An arginine on a helix of proteasome assembly chaperone 3, from the Asgard group, lies in the middle of the site covered by this antibody Fv. Around it are hydrophobic helix faces, other charged residues and a loop. All structures and binding outcomes here come from computation rather than measurement.

Target sequence: MEEPTLNTSLEVDGQKYHITAVFLENAVSIFIYDETPRLGTLAISVPGTDIMQASTLYVTGSSDAHFVRMLGERFATRIRKLVLLSISLKEISNELVMKIMQKTEQLLFEEKNEK

Starting Fv: VH: QVQLQESGAELVRPGASVKLSCKASGYKFTAYAMNWVKQRPGQGLEWIGNIYPDDGKTNYNQKFKDKATLTVDKSSNTAYIQLSSPTSEDSAVYYCTRDSFALDYWGQGTTLTVSA VL: DIQLTQSPALMSASPGEKVTMTCSASSSVNYLYWYQQKPRSSPKPWIYLFRYLASGVPARFSGSGSGTSYSLTISSMEAEDAATYYCQQQYLNILTFGGGTKLELK

Computed backbone of the complex, before any changes:
Amino acid sequence: MEEPTLNTSLEVDGQKYHITAVFLENAVSIFIYDETPRLGTLAISVPGTDIMQASTLYVTGSSDAHFVRMLGERFATRIRKLVLLSISLKEISNELVMKIMQKTEQLLFEEKNEK
Amino acid sequence: QVQLQESGAELVRPGASVKLSCKASGYKFTAYAMNWVKQRPGQGLEWIGNIYPDDGKTNYNQKFKDKATLTVDKSSNTAYIQLSSPTSEDSAVYYCTRDSFALDYWGQGTTLTVSA
Amino acid sequence: DIQLTQSPALMSASPGEKVTMTCSASSSVNYLYWYQQKPRSSPKPWIYLFRYLASGVPARFSGSGSGTSYSLTISSMEAEDAATYYCQQQYLNILTFGGGTKLELK
């Protein structure tokens, strides 16, 4: 049995950030946080199809909810499964967003245990 | 280092089917959709379609659905576009480009010239 | 399919001028991107997901907008910014480009 959990980290401007993905049969949970593991802005998204766009079943209200929704829907569509995405970051800079998107994509799709 | 290497320029007669290639390196080929984009001289970009190399699923711009056929060869990390019954309207540069969150890496483009 | 209309098709700016170009969608889009293309070169990703600058893009660039109306802004024109800029959308796994805005140095 493969381990259902993958972890990675990245560093931006001396700050360390963590990404944890938990792969289930019918869903993927993704947790993105700075040095302290915590639940952040949360979106639960279902995949888009050829005839129906991706949608978000639930999102917490906060200043970054739109971003978490967009990212969650994009990943759900690419994975073809429900995605639970939690992002807990103190500051969101352009550089950080771009690196997190790339690193999460690599974790989800380039690791040999892809789900 | 991600690289997309396209095949060389082609000169074809009208009606002679042509197949262009795009060899990918520096990343996991099956993890990302490959897209094809047309650009006629002095004109804008036109999305032709894409293909997911893992399962071969394709999506086409309706304008190109009867013109273009997208395929992949996973063993050689190569994507292909085949153009049926080319006319002078098909004379253009054809780019392959990888879909990450955007079309982030582009091939150098293949110039196709359909004579006459 | 969603159509993207870019305005203006052609514009000029002097060094230091503020530049704004627009991209209008026929209906709401899932994702919107901007690309820069210079002559004889492949396009380059410039702005991701409405507003996030691609790596190496100068901070003078910004993206904004919502719904069906989006803009690319250069706060202070530089000679190297002369290029054609394309917006691109995705909806239901279908991608569409705008017609482009050619920005020339005045």

That arginine is target R74. Binder residues carry HC (heavy chain) or LC (light chain), and unprefixed residues belong to the target. Numbering runs sequentially along each chain, without an antibody scheme. The parent sequence is the best design so far.

## HC 55, 100 and 101 with LC 30

HC D55 forms a salt bridge with R80, HC S100 hydrogen-bonds to R74 and E105, HC F101 nestles among L71, R74, F75, M101 and E105, and LC N30 hydrogen-bonds to Q53. Could you say whether HC D55P/S100G/F101W with LC N30I is favourable?

No, it is predicted to be very unfavourable. No reliable complex emerges, so lost polar contacts and an oversized tryptophan are only possible causes.

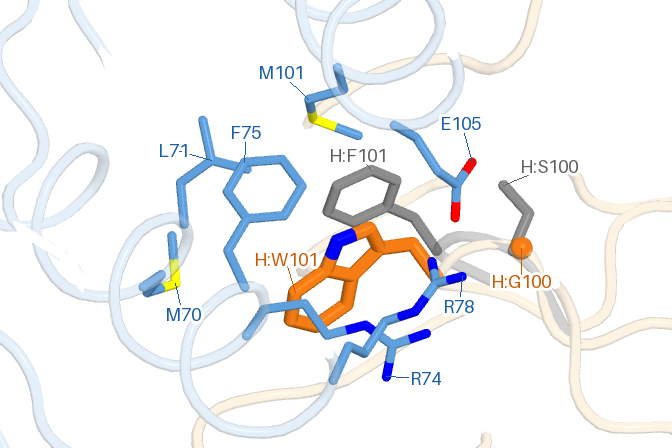
HC F101W/S100G laid onto the parent pose near R74, F75 and E105, with old side chains gray, new ones orange and target residues blue. Dashes in these pictures mark polar contacts in a single prediction; only those that persist from model to model count as bonds in the text.

## HC 28, 54 and 101 with LC 48

HC K28 touches E110 and E114, HC D54 has no steady partner, HC F101 lies against L71 and F75, and framework residue LC Y48 meets M98. Does HC K28Y/D54E/F101Y with LC Y48P hurt binding?

Yes, predicted binding suffers. HC Y101 trades the phenylalanine's packing for M98, which LC P48 only grazes. The added hydroxyl may suit that hydrophobic patch poorly.

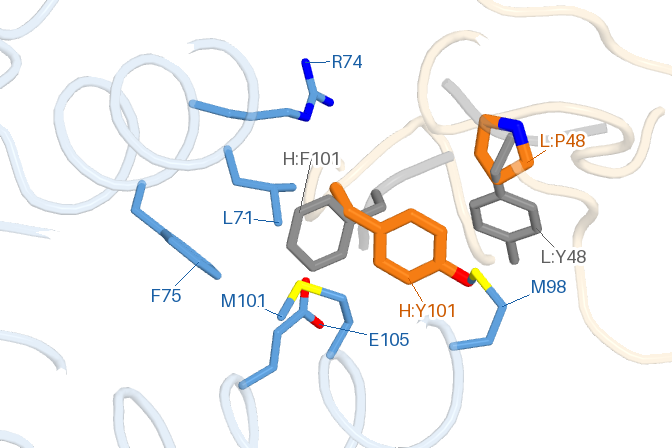
HC F101Y and LC Y48P beside target L71, F75 and M98.

## LC 52

In CDR-L2, LC Y52 rests on F67 and V97. True or false: the LC Y52S variant and the parent sequence bind about equally?

False; the variant is predicted to bind far worse, and cannot be placed with confidence. Serine is probably too small and polar to cover these hydrophobic residues.

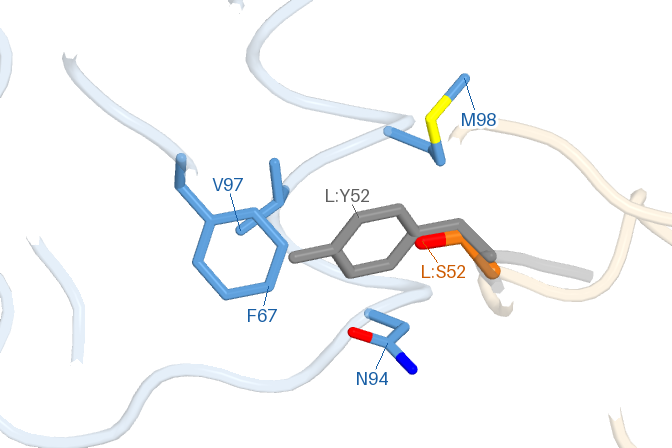
LC Y52S beside target F67 and V97.

## HC 101 with LC 31, 33 and 92

HC F101 and LC Y31 press against R74, LC Y33 brushes it, and LC L92 lies along I51, M52 and Q53. Is HC F101V with LC Y31N/Y33Q/L92D a favourable change?

No, it is computed to be strongly unfavourable, with no dependable binding mode. Stripping aromatic side chains from around R74 may contribute, as may placing an aspartate near D50.

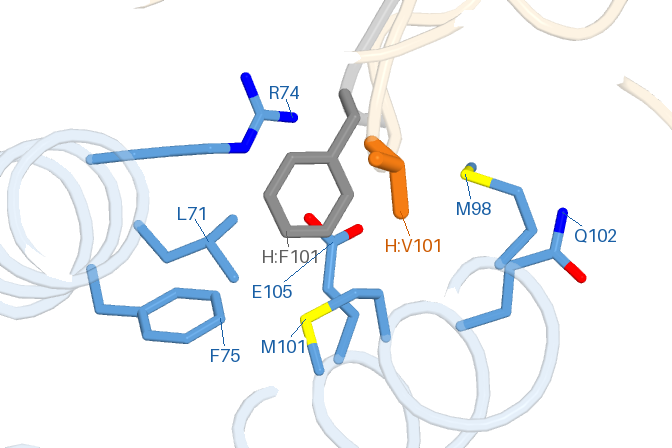
HC F101V among target L71, R74, F75 and M101.

## HC 33

HC A33, in CDR-H1, makes no lasting contact with the target. Does HC A33P hurt binding?

No, it helps greatly in the prediction, and this variant becomes the parent sequence. The proline rests against R78, while LC Y48 gains contact with M101 and LC L49 with M70. Its ring plausibly adds packing surface and stiffens the loop.

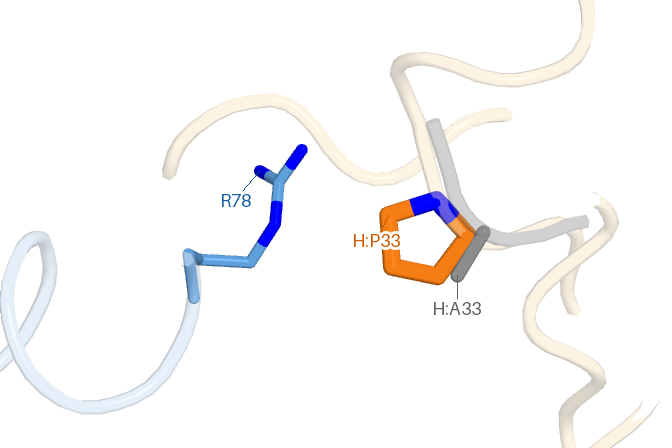
HC A33P next to target R78.

## LC 93

LC N93, in CDR-L3, just reaches T49 and D50. The LC N93Y variant and the parent sequence bind about equally: true or false?

True, as modelled, so the parent stays. The tyrosine meets T77, but HC K57 loses its salt bridge to D50 and approaches the like-charged R80, and LC L92 leaves I51 and M52. Gains and losses may cancel.

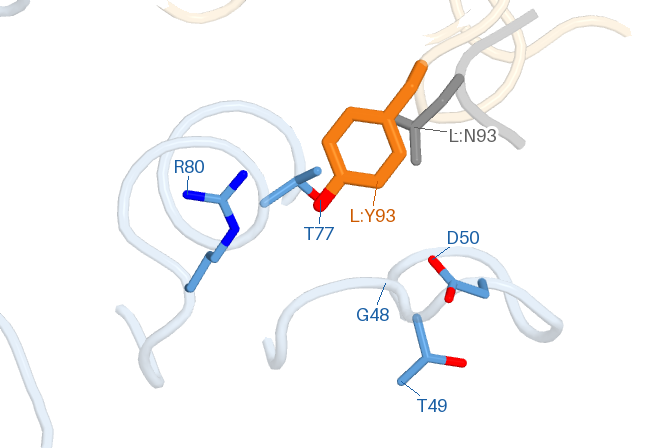
LC N93Y near target T49, D50 and T77.

## LC 52, 53 and 93

LC Y52 covers F67, N94 and V97, the LC L53 backbone hydrogen-bonds to N94, and LC N93 skims T49 and D50. Would LC Y52F/L53V/N93V be favourable?

No, predicted binding is far worse. LC F52 keeps F67 and V97, but the N94 bond, the HC K57 bridge to D50 and the LC Y48 contact with M101 disappear. CDR-L2 may sit less well, though no single mutation can be blamed.

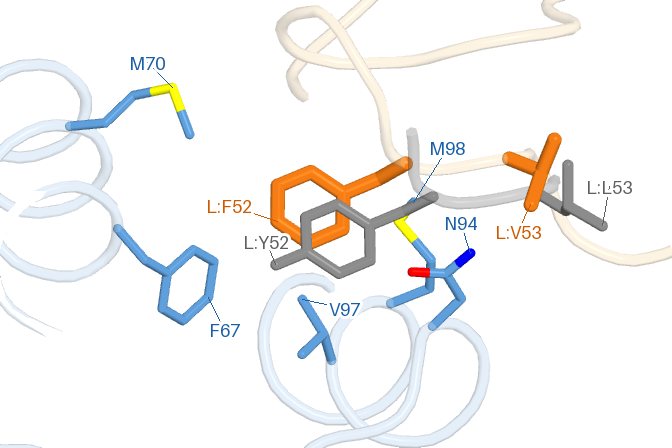
LC Y52F/L53V facing target F67, N94 and V97.

## LC 50, 52, 53 and 92

LC F50 touches M70, LC Y52 covers F67 and V97, LC L53 bonds to N94, and LC L92 follows the loop from D50 to Q53. Does LC F50L/Y52K/L53G/L92V hurt binding?

Yes, it is expected to hurt badly. LC V92 retains most loop contacts and LC L50 reaches F67, but LC K52 offers only a backbone bond to N94. Reduced hydrophobic cover from CDR-L2 is a likely factor.

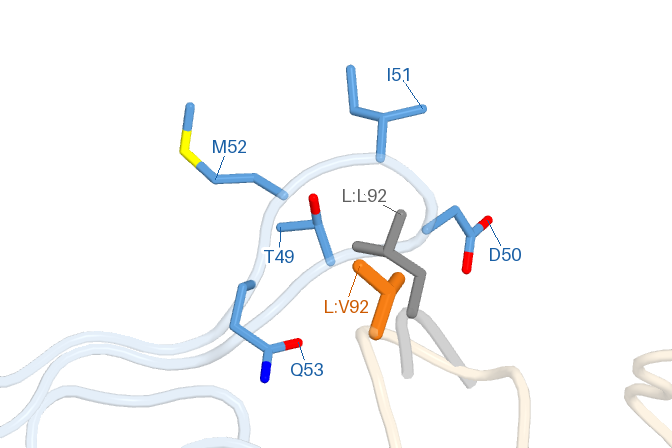
LC L92V along target D50, I51, M52 and Q53.

## HC 31 and 99 with LC 48 and 93

HC A31 contacts R78 and F109, HC D99 pairs with R74, LC Y48 lies on M98 and M101, and LC N93 grazes T49 and D50. Is it true that HC A31V/D99Y with LC Y48L/N93A binds about as well as the parent sequence?

No; predicted binding is much worse, and the complex is uncertain. Removing the acidic partner of R74 is one plausible cause.

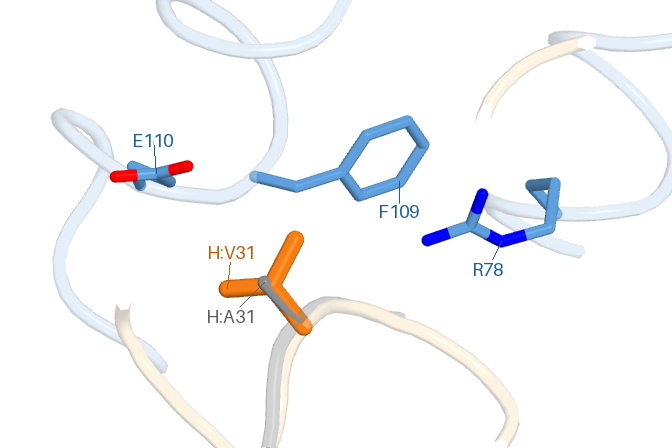
HC A31V laid onto the parent pose near target R78, F109 and E110.

## LC 30

LC N30, in CDR-L1, now makes only glancing contact with Q53 and M70. Could you say whether LC N30Q is favourable?

It is predicted to be neutral and is not kept. The longer amide leans on Q53 while LC L49 loses M70, apparently an even trade.

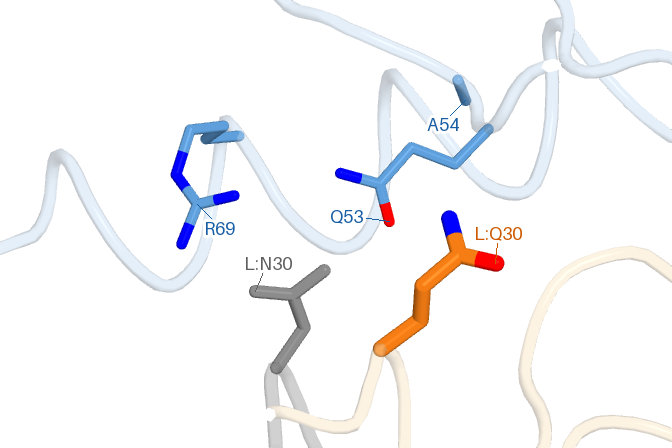
LC N30Q near target Q53, A54 and R69.

## HC 27 and 101 with LC 53

HC Y27 has no regular target contact, HC F101 occupies the patch around L71 and F75, and LC L53 bonds to N94. Does HC Y27I/F101H with LC L53M hurt binding?

Yes, computed binding falls sharply, and no convincing arrangement is found. Histidine may be too polar for the patch, although its effect is not isolated.

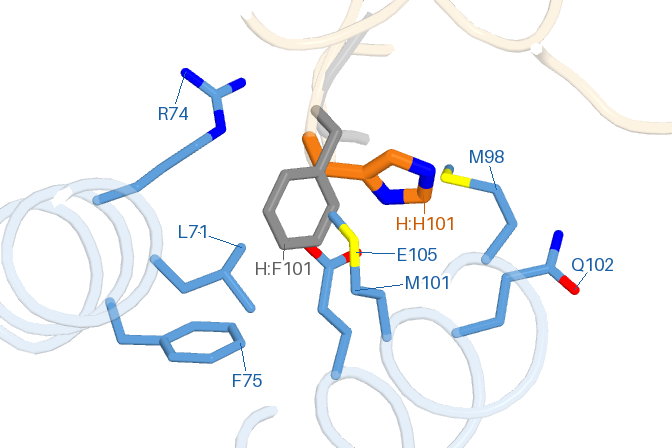
HC F101H among target L71, F75 and M101.

## HC 101 with LC 30, 31 and 54

HC F101 sits in that same patch, and LC Y31 touches M70. LC N30 brushes Q53 and M70, and LC A54 brushes M98. True or false: HC F101M with LC N30Q/Y31F/A54G binds about as well as the parent sequence?

False; it is predicted to bind better and becomes the parent. HC M101 fits against target R74, F75 and M101. LC Q30 hydrogen-bonds to E73 and the target A54 backbone, LC F31 lies on E73, R74 and T77, and HC D54 gains a salt bridge to R80. Flexible, nonpolar methionine may suit the patch, but credit belongs to the combination, and LC N30Q alone is neutral.

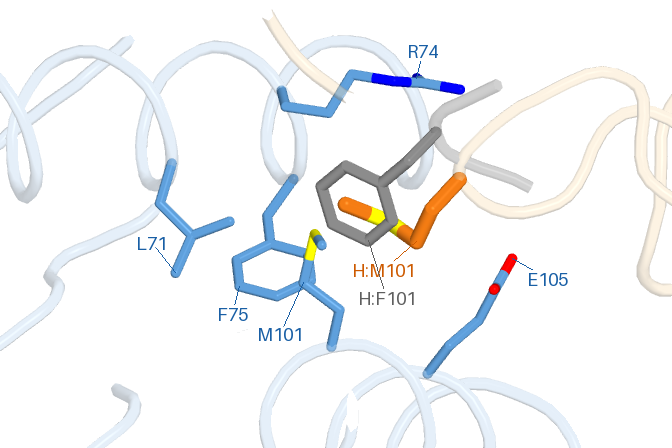
HC F101M against target R74, F75 and M101.

## HC 102 with LC 33 and 91

HC A102 scarcely reaches R74, LC Y33 now hydrogen-bonds to it, and LC Y91 rests on Q53. Is HC A102V with LC Y33P/Y91L favourable?

No, it is modelled as highly unfavourable. LC L91 still meets Q53, but LC P33 loses R74, and LC Q30 and LC F31 shed contacts. Proline may distort CDR-L1.

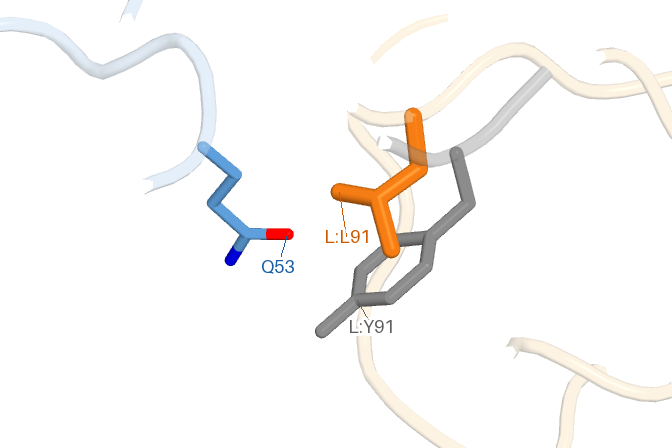
LC Y91L beside target Q53.

## HC 57 with LC 52 and 91

HC K57 pairs with D50, LC Y52 covers F67 and V97, and LC Y91 touches Q53. Does HC K57R with LC Y52R/Y91L hurt binding?

Yes, severely in the prediction, which yields no trustworthy complex. A charged arginine facing F67 and V97 is a reasonable suspect, given the serine and lysine variants there.

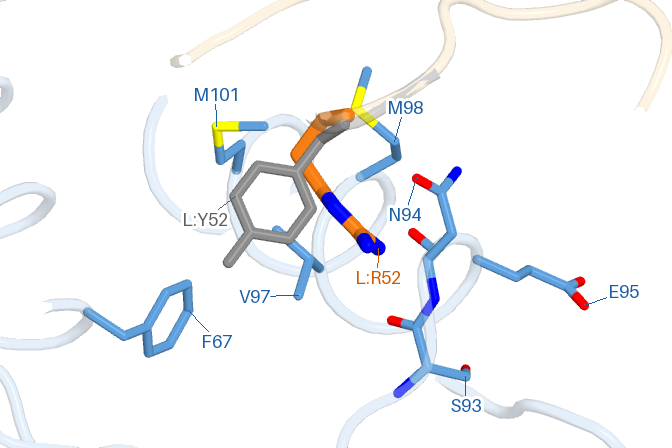
LC Y52R laid onto the parent pose near target F67, N94 and V97.

## HC 99 with LC 90 and 92

HC D99 forms a salt bridge with R74, LC Q90 lightly touches T77, and LC L92 lies on I51, M52 and Q53. HC D99E with LC Q90E/L92K binds about as well as the parent sequence: true or false?

False; predicted binding improves, and all three mutations are carried forward. Both glutamates form salt bridges with R74, while LC K92 runs along D50, I51 and M52 and hydrogen-bonds to the I51 backbone. Better charge matching probably outweighs some lost packing, including that of HC P33 on R78.

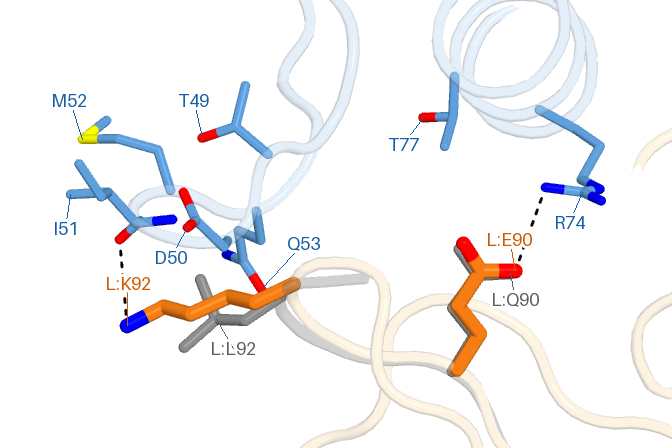
LC L92K/Q90E with target D50, I51, M52 and R74.

## HC 52 with LC 48 and 92

HC Y52 leans on R80, LC Y48 on M98 and M101, and LC K92 on the D50 loop. Would HC Y52D with LC Y48W/K92W be favourable?

No, it is expected to bind far worse. The Fv sits differently, with LC W92 on R78 and F109 and neither HC D52 nor LC W48 in steady contact. The bulky tryptophans may not fit the earlier arrangement.

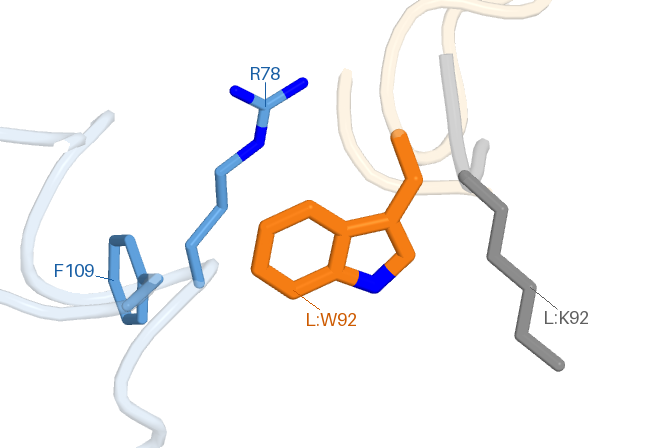
LC K92W near target R78 and F109, with the parent laid onto the new pose.

## HC 28 and 31 with LC 50 and 52

HC K28 bonds to the K112 backbone, HC A31 contacts R78 and F109, LC F50 touches M70, and LC Y52 covers F67 and V97. Does HC K28T/A31G with LC F50Y/Y52L hurt binding?

No, predicted binding is essentially unchanged, and the parent stays. LC L52 spans F67, N94, V97, M98 and M101, suggesting that an aliphatic side chain can serve here. HC T28 gains hydrogen bonding to E110, while HC S100 loses its bond to E105 and LC L53 its bond to N94.

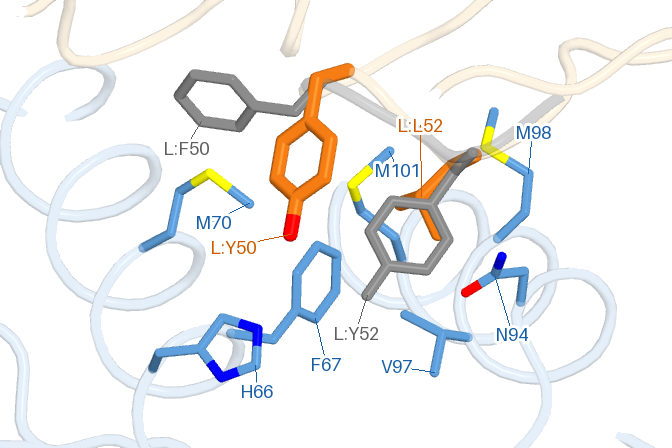
LC Y52L/F50Y facing target F67, M70 and V97.

## What does this target want?

The best design carries HC A33P/D99E/F101M and LC N30Q/Y31F/A54G/Q90E/L92K. It is predicted to bind far better than the start, through a confidently modelled interface.

Its sequence: VH: QVQLQESGAELVRPGASVKLSCKASGYKFTAYPMNWVKQRPGQGLEWIGNIYPDDGKTNYNQKFKDKATLTVDKSSNTAYIQLSSPTSEDSAVYYCTRESMALDYWGQGTTLTVSA VL: DIQLTQSPALMSASPGEKVTMTCSASSSVQFLYWYQQKPRSSPKPWIYLFRYLGSGVPARFSGSGSGTSYSLTISSMEAEDAATYYCQQEYKNILTFGGGTKLELK

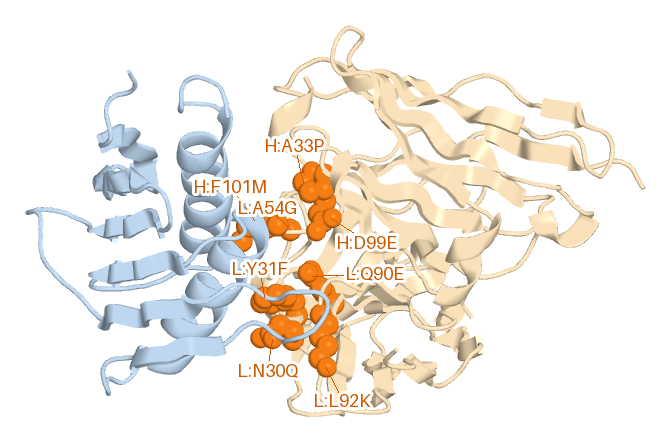
The whole final complex, with the target pale blue, the binder pale orange and side chains that differ from the start as orange spheres.

The predictions favour surrounding R74 with acids at HC 99 and LC 90, a hydrogen-bonding tyrosine at LC 33 and an aromatic ring at LC 31. They also favour proline at HC 33, the only mutation with a large benefit on its own. Since its R78 contact does not persist, loop shape may be what counts.

On the hydrophobic helix faces, they favour methionine or phenylalanine at HC 101, tyrosine at LC 48, an aromatic at LC 50, and tyrosine or perhaps leucine at LC 52. At the rim, the best design sets aspartates at HC 54 and 55 against R80, glutamine at LC 30 by E73, and lysine at LC 92 along the D50 loop.

The clearest thing to avoid is serine at LC 52. With less certainty, because these mutations come in groups, the predictions also disfavour positive charge there, tryptophan, tyrosine, histidine or valine at HC 101, and replacing the tyrosines at LC 33 and LC 48.